Interviewer: What is the target, and where does the binder sit?

Designer: It is a bacterial DUF2442 domain-containing protein. An antibody Fv covers a patch of its strands and loops, rich in acidic and aromatic side chains. The structures are modeled, so every effect on binding is a prediction rather than a measurement.

Interviewer: The target sequence is: MIPATINITAAEQVGDYALRLSFDDGTVQTVDFKPFLSLSRHPAIRAYLEPERFAGFSIEYGELVWGDYDLCFPIADLYRNRLMSDTELEAAA

The starting Fv is: VH: EVQLVQSGAEVKKPGASVKVSCKASGYTFTIYPIHWVRQAPGQGLEWIGYIRALYDRITYRRKFQGRVTMTADTSTSTVYMELSSLRSEDTAVYYCARELRRGAGFAYWGQGTLVTVSS VL: DVQVTQSPSSLSASVGDRVTITCRSSQSNSNPNVIETFSWYLHKPGKAPQLLIYEASTRASGVPDRFSGSGSGTDFTLTISSLQPEDFATYYCQQSFGNIPTFGQGTKVEIK

Predicted complex (target, then binder):
């Protein structure tokens, strides 16, 4: 069960599209965003495959955000390291 | 066009609570945070906190923690700021505000709501 | 908490004068993933604040060219190159985005 209030306290880019996220309960997740970005059919989301745009992430009061709030994720998905279902990943393969 | 329209002036006694509304229009309400800023007479601008309705993200300035509650009603595109245990120093004009875009100052402001706390 | 100190607290100037207002933040952003920026506002009695400058040096839409912003780190400056009668107001700086938004205490500009 995810804590009722959970915040991201730090983020570090550790790969081309991978971030190490630290949460305020001490949890650390290394999240790979490339499958999500590569499989999206939305040009505005796919724009974050550009390295400079992807590197433009920030933490906004405990939340991971890109651009003009146009790319962000439910914190539960980041905390569990589950941005995509297994079905979505297999369909793309 | 982005517009923020606030509720009318309030007069309260010390120890009471006040709830100010801010109705947003002209954009996708849940995506951008709404900030609350106040100005007491003869004083500068003071940030109170923010609410972002998408994923219910809320942050309060530490000074107001425990006395302020912010809520959002997505069906009416309205945020509310409730301040409890009012004191005379809480007399101020309260503004809601929205950023121009992420990281770019507050471009959109409500008209302000005067809250007067007097015995 | 971050403190933002604005100088001067008030000034008097004539139409056509060059006016400079400075702000200093008590700290700069130490988190590389948090974008720090400065904004400047004009505030007149009975009206909501008006955004003049964001991201330290970018003028907001509709703001005249006489307003310019500069600075980095902890020291920021607003310049009005040729003061006009409508520029009588109180000016606020703000450290924003990634830190708790914090306003300076204000600078009242009075026209002689």
């Amino acid at each position: 069960m995810i804590p009722a209030t959970i915040n991201i306290t730090a983020a570090e880019q550790v790969g081309d599209y991978a971030l190490r996220l630290s949460f305020d309960d001490g949890t650390v997740q290394t999240v790979d965003f490339k499958p999500f970005l590569s499989l999206s059919r939305h040009p505005a989301i796919r724009a974050y495959l550009e390295p400079e745009r992807f590197a433009g992430f920030s933490i906004e009061y405990g939340e991971l955000v890109w651009g003009d709030y146009d790319l962000c994720f439910p914190i539960a998905d980041l905390y569990r390291n589950r941005l995509m279902s297994d079905t979505e990943l297999e369909a793309a393969a | 066009e982005v517009q923020l329209v606030q509720s009318g002036a309030e007069v309260k006694k010390p120890g009471a609570s006040v709830k100010v509304s801010c109705k947003a229009s002209g954009y996708t309400f849940t995506i951008y945070p709404i900030h609350w800023v106040r100005q007491a007479p003869g004083q500068g601008l003071e940030w109170i906190g923010y609410i972002r309705a998408l994923y219910d993200r809320i942050t309060y300035r530490r000074k107001f923690q425990g006395r302020v509650t912010m809520t959002a009603d997505t069906s009416t595109s309205t945020v509310y700021m409730e301040l409890s245990s009012l004191r005379s120093e809480d007399t101020a004009v309260y503004y809601c505000a929205r950023e121009l875009r992420r990281g770019a100052g507050f471009a959109y402001w409500g008209q302000g709501t005067l809250v007067t706390v007097s015995s | 908490d971050v403190q933002v100190t604005q100088s001067p607290s008030s000034l008097s100037a004539s139409v056509g004068d060059r006016v400079t207002i400075t702000c200093r933040s008590s700290q700069s952003n130490s988190n590389p993933n948090v974008i720090e920026t400065f904004s400047w506002y004009l505030h007149k009695p009975g009206k909501a604040p008006q955004l003049l400058i964001y991201e330290a040096s970018t003028r907001a839409s509709g703001v005249p060219d006489r307003f310019s912003g500069s600075g980095s780190g902890t020291d920021f400056t607003l310049t009005i190159s040729s003061l006009q009668p409508e520029d009588f107001a109180t000016y606020y700086c703000q450290q924003s985005f990634g830190n708790i938004p914090t306003f300076g205490q204000g600078t009242k500009v009075e026209i002689k």

Numbering is sequential along each chain. Binder residues carry VH or VL, and unprefixed residues are the target's. VL Ser96, in CDR-L3, has no lasting target contact. How would you describe the impact of VL S96R on binding?

Designer: Strongly positive, the predictions say. The arginine forms a salt bridge with Glu60, probably supplying reach and charge that serine lacks. A few contacts disappear, including the hydrogen bond from VH Glu99 to Tyr69, but this mutant becomes the parent, on which further replacements build.

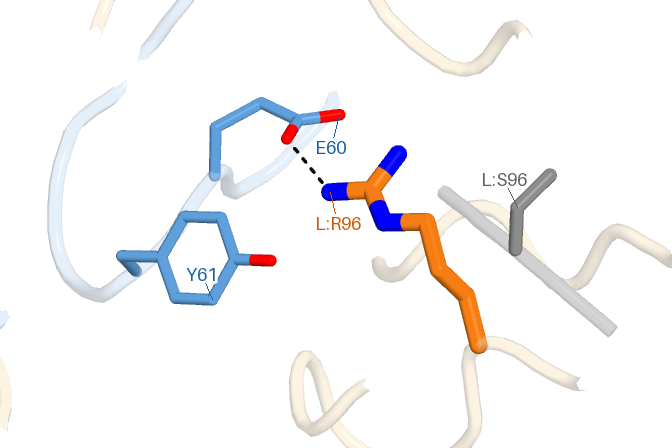
VL S96R beside Glu60 and Tyr61, with the old side chain gray, the new one orange and target residues blue. Here and below, any dashes link polar atoms that lie close in one sampled model; the description keeps to bonds found in a majority of the models.

Interviewer: VH Arg102, in CDR-H3, pairs with Glu60, lies against Val65 and Tyr69, and hydrogen-bonds to Ser58, Gly67 and Asp68. How's binding affected by VH R102Y?

Designer: Very negatively, in the model. No reliable pose emerges, and the parent stays. A rigid, neutral ring presumably cannot stand in for a flexible cation at this acidic spot.

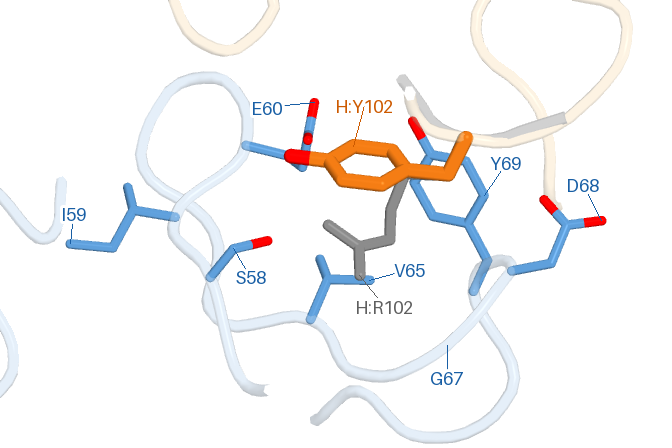
VH R102Y overlaid on the parent's pose, near Ser58, Glu60 and Tyr69.

Interviewer: What would you expect from VH P33I, VH R102P and VL R96S together? They alter a CDR-H1 contact with Tyr69, that same CDR-H3 network and the CDR-L3 bridge to Glu60.

Designer: Expect much weaker binding, with no dependable placement. Removing both cations that pair with Glu60 is a plausible cause, though the three effects cannot be separated.

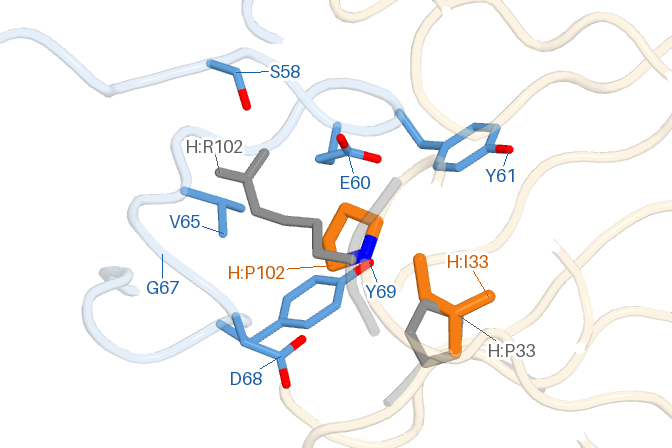
VH R102P and P33I overlaid on the parent's pose, near Glu60, Tyr61 and Tyr69.

Interviewer: VH Ile31 touches Tyr69. In CDR-H2, VH Arg52 touches it too and pairs with Glu63, while VH Tyr55 rests on Cys72, Phe73 and Pro74. Do VH I31N, R52V and Y55S bring stronger binding than the parent's?

Designer: No, predicted binding weakens sharply, and the pose is uncertain. Giving up a salt bridge along with nonpolar surface may be too costly.

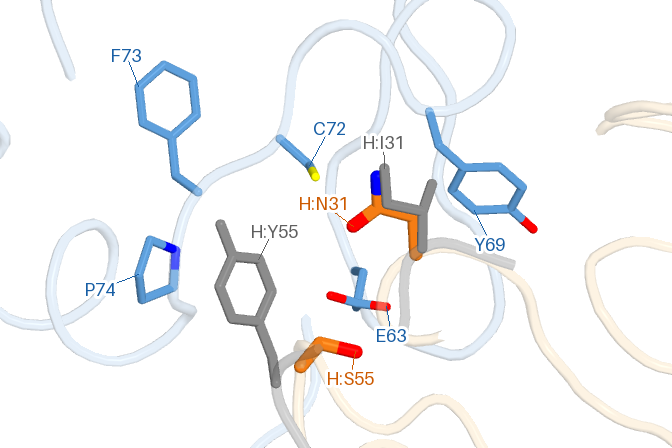
VH Y55S and I31N overlaid on the parent's pose, near Tyr69, Phe73 and Pro74.

Interviewer: VH Arg57 hydrogen-bonds to Ile6 and Asn7 and touches Glu63, VL Ile35 grazes Ser58 and Glu60, and VL Arg96 pairs with Glu60. How would you describe the impact of VH R57F with VL I35V and R96K?

Designer: Very negative, by prediction. The phenylalanine meets Glu63 and Ile75 without those hydrogen bonds, the valine only brushes Ser58, and the lysine finds no steady partner here. The lost polar contacts probably matter collectively.

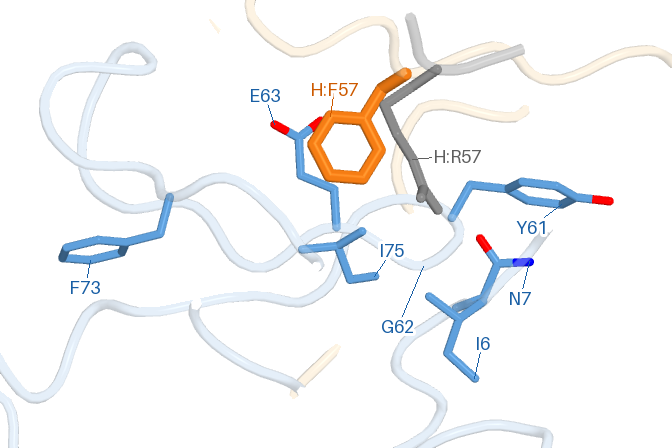
VH R57F among Ile6, Asn7, Glu63 and Ile75.

Interviewer: VH Tyr32 hydrogen-bonds to Asp68 and leans on Tyr69, and VL Pro101 skims Tyr61. How's binding affected by VH Y32D and VL P101A, plus VL R96F at the Glu60 bridge?

Designer: Negatively, by a large predicted margin, and the new contacts are unresolved. An aspartate could repel Asp68, while phenylalanine cannot form a salt bridge.

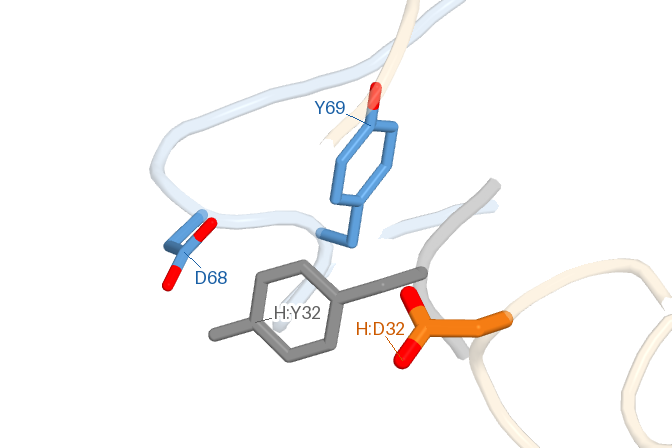
VH Y32D beside Asp68 and Tyr69.

Interviewer: What would you expect from VH Y32M, P33M and Y50F? The first two positions sit against Tyr69, the first also bonding to Asp68, and the third touches Tyr61.

Designer: Expect far weaker binding. Without a trustworthy pose I can only suggest causes: the lost bond to Asp68, or a CDR-H1 loosened by losing its proline.

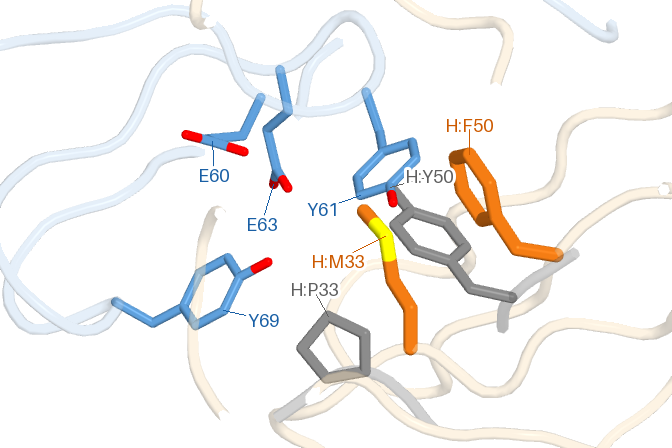
VH P33M and Y50F near Tyr61 and Tyr69.

Interviewer: VL Asn33, in CDR-L1, contacts Ala11 and Ile59. Does VL N33K strengthen binding when joined by VH Y55F over Cys72 to Pro74 and VH R102K in the network around Ser58 and Glu60?

Designer: Yes, stronger binding is predicted, and this mutant is the new parent. VL Lys33 keeps the backbone bond to Ile59 and trades Ala11 for hydrogen bonds to the backbones of Ala55 and Phe57. VH Phe55 preserves the ring packing, and VH Lys102 keeps the hydrogen bonds without the salt bridge. Tyr61 also gains bonds from VH His35 and VH Glu99. The added bonds may explain the gain, but no replacement can claim it alone.

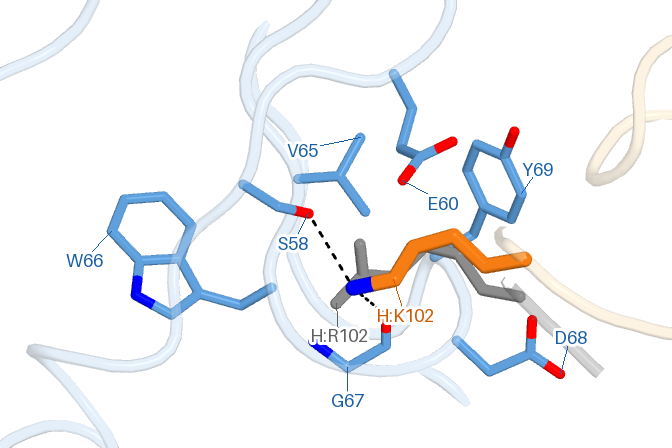
VH R102K among Ser58, Glu60, Gly67 and Asp68.

Interviewer: VH Arg52 now pairs with Glu63 and Glu90, VH Phe55 covers Cys72 to Pro74, and VL Asn31 just reaches Thr9 and Ala10. How would you describe the impact of VH R52H and F55R with VL N31Y?

Designer: Heavily negative, as computed, with no settled pose. Histidine is shorter and mostly neutral, so the salt bridges probably go, while arginine puts charge on a largely nonpolar patch.

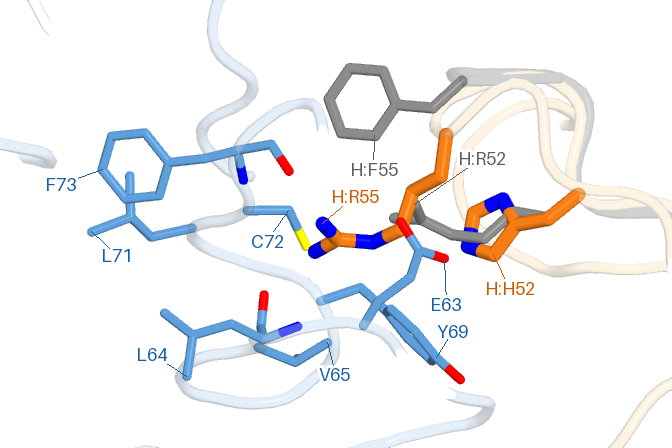
VH F55R and R52H overlaid on the parent's pose, near Glu63, Tyr69 and Phe73.

Interviewer: VH Pro33 touches Tyr61 and Tyr69, and VH His35 hydrogen-bonds to Tyr61. How's binding affected by VH P33A and H35Y, with VH F55L on the Phe73 patch?

Designer: Very negatively, according to the model, which cannot place this mutant reliably. The larger tyrosine might crowd Tyr61 while alanine relaxes the loop, but that is conjecture.

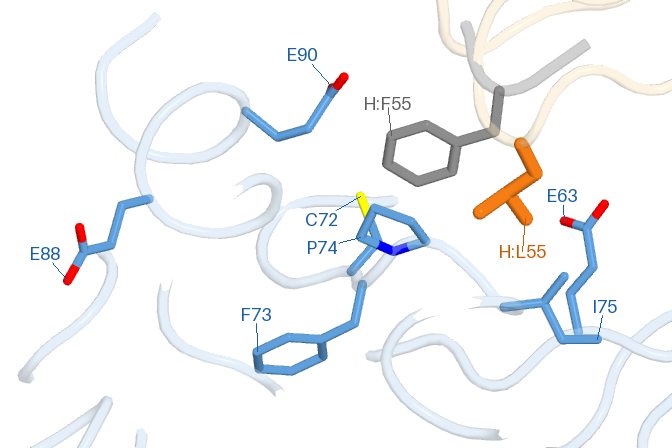
VH F55L near Cys72, Phe73 and Pro74.

Interviewer: VL Val34, in CDR-L1, rests against Ile59. What would you expect from VL V34I?

Designer: Expect roughly unchanged binding, so the parent keeps valine. Isoleucine touches the same residue, and neighboring VL Ile35 loses a backbone bond to it. The extra carbon seems to add little.

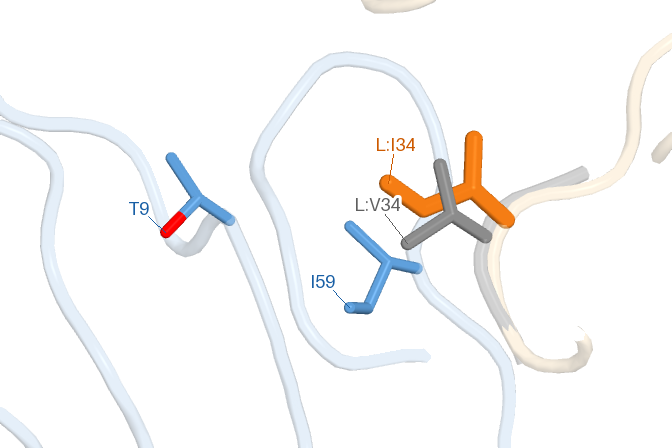
VL V34I beside Thr9 and Ile59.

Interviewer: VH Ile31 lies on Tyr69, VH Glu99 hydrogen-bonds to Tyr61, and VL Pro101 touches Tyr61. Do VH I31K, VH E99Q and VL P101D bring stronger binding than the parent's?

Designer: Yes, predicted binding strengthens, and all three carry forward. VH Lys31 keeps the Tyr69 contact, adding a salt bridge with Asp70 and a bond to the Asp68 backbone. VH Gln99 hydrogen-bonds to Glu60, and VL Asp101 to Tyr61. Swapping an acid for an amide near Glu60 may ease repulsion, though the individual contributions are unknown.

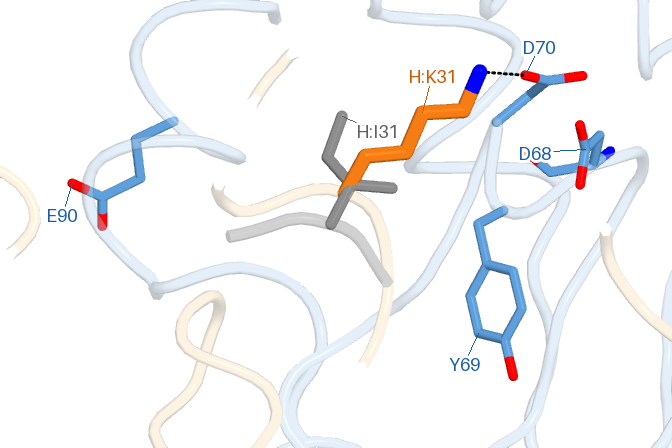
VH I31K near Asp68, Tyr69 and Asp70.

Interviewer: In this parent VH His35 touches Tyr61, VH Arg52 pairs with Glu63, and VH Phe55 spans Cys72 to Pro74. How would you describe the impact of VH H35N, R52K and F55L?

Designer: Negligible, the predictions suggest, and the parent stays. The asparagine hydrogen-bonds to Tyr61, the lysine retains the salt bridge, and the leucine reaches only Pro74. Preserved charge and added hydrogen bonding may offset the reduced packing. Leucine is tolerated here, so it is unlikely to explain the earlier loss by itself.

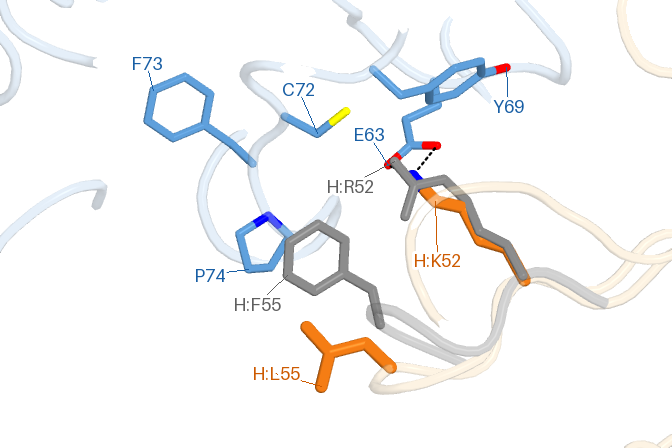
VH R52K and F55L near Glu63, Tyr69 and Pro74.

Interviewer: VH Arg57 hydrogen-bonds to Ile6, Asn7 and Tyr61, while VL Arg96 engages Glu60 and Tyr61. How's binding affected by VH R57H and VL R96Q, with VH F55I on the Phe73 patch?

Designer: Negatively, in the prediction. Of those three bonds the histidine keeps only the one to Asn7. The glutamine offers Glu60 a hydrogen bond instead of a salt bridge, and the isoleucine touches Glu63 and Pro74 but leaves Cys72 and Phe73. New bonds elsewhere apparently fail to compensate.

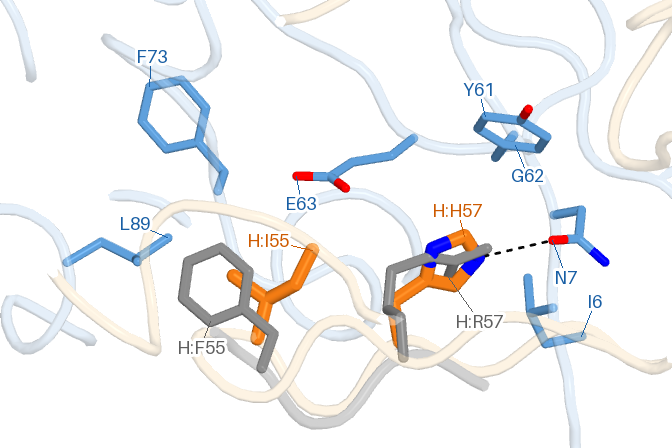
VH R57H and F55I near Asn7, Glu63 and Phe73.

Interviewer: VH Ile58 grazes Thr5, VL Lys33 bonds to the backbones of Ala55, Phe57 and Ile59, and VL Arg96 still pairs with Glu60. What would you expect from VH I58Q with VL K33L and R96Y?

Designer: Expect much weaker binding, in a different pose. The glutamine brushes Pro74, the leucine has no stable contact, and the tyrosine meets Tyr61 and Glu63. Losing two positively charged anchors may let the Fv shift.

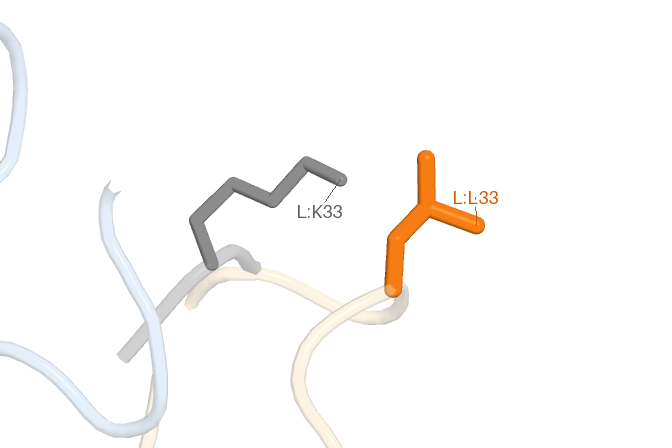
VL K33L, with the parent overlaid on the mutant's pose.

Interviewer: VH Lys31 pairs with Asp70, VH Phe55 covers Cys72 to Pro74, and VL Arg96 holds Glu60 and Tyr61. Do VH K31I, VH F55Y and VL R96K bring stronger binding?

Designer: No; predicted binding about matches the parent's, and the parent is kept. The isoleucine touches only Tyr69, while the tyrosine adds a bond to the Cys72 backbone, perhaps balancing that loss. VL Lys96 does pair with Glu60 this time, so its usefulness seems to depend on its surroundings.

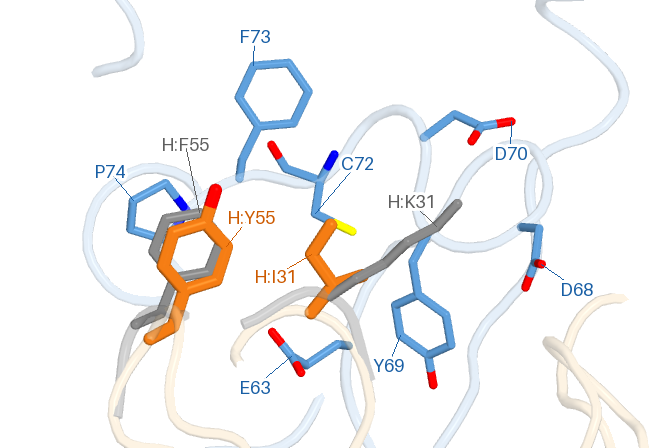
VH F55Y and K31I near Tyr69, Asp70, Cys72 and Phe73.

Interviewer: Which design comes out best overall?

Designer: The current parent, predicted to bind far more strongly than the start. It carries VH I31K, Y55F, E99Q and R102K, with VL N33K, S96R and P101D.

Its sequence is: VH: EVQLVQSGAEVKKPGASVKVSCKASGYTFTKYPIHWVRQAPGQGLEWIGYIRALFDRITYRRKFQGRVTMTADTSTSTVYMELSSLRSEDTAVYYCARQLRKGAGFAYWGQGTLVTVSS VL: DVQVTQSPSSLSASVGDRVTITCRSSQSNSNPKVIETFSWYLHKPGKAPQLLIYEASTRASGVPDRFSGSGSGTDFTLTISSLQPEDFATYYCQQRFGNIDTFGQGTKVEIK

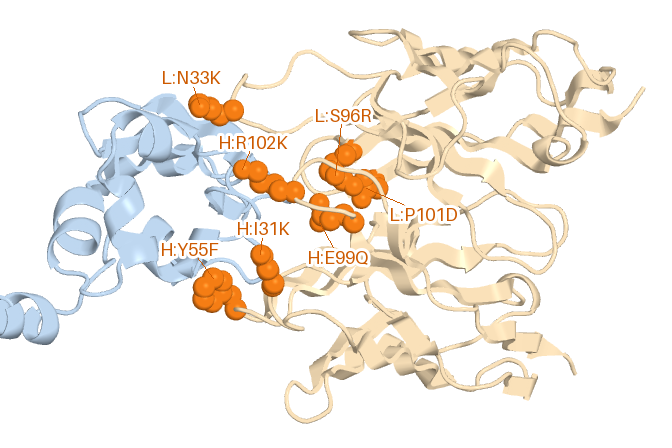
The whole final complex, with the target pale blue, the binder pale orange and side chains that differ from the start as orange spheres.

Interviewer: What does this target want from a binder?

Designer: The predictions favor long, positive side chains facing its acids and backbone. The clearest case is arginine at VL 96, against Glu60. Arginine or lysine suits VH 52, against Glu63, and VH 102, near Ser58 and Gly67. VH Arg57, VH Gln99, VL Lys33 and VL Asp101 supply hydrogen bonds, though their support comes from combined replacements, and VH Lys31 appears dispensable in at least one combination.

They also favor keeping VH Tyr32, VH Pro33 and VH Tyr50 around Tyr69 and Tyr61, with an aromatic ring at VH 55 giving the fullest cover of Cys72 to Pro74. They argue against trading the cations at VL 96 and VH 102 for neutral residues and, more tentatively, against an acid beside Asp68 or extra bulk at VH 35.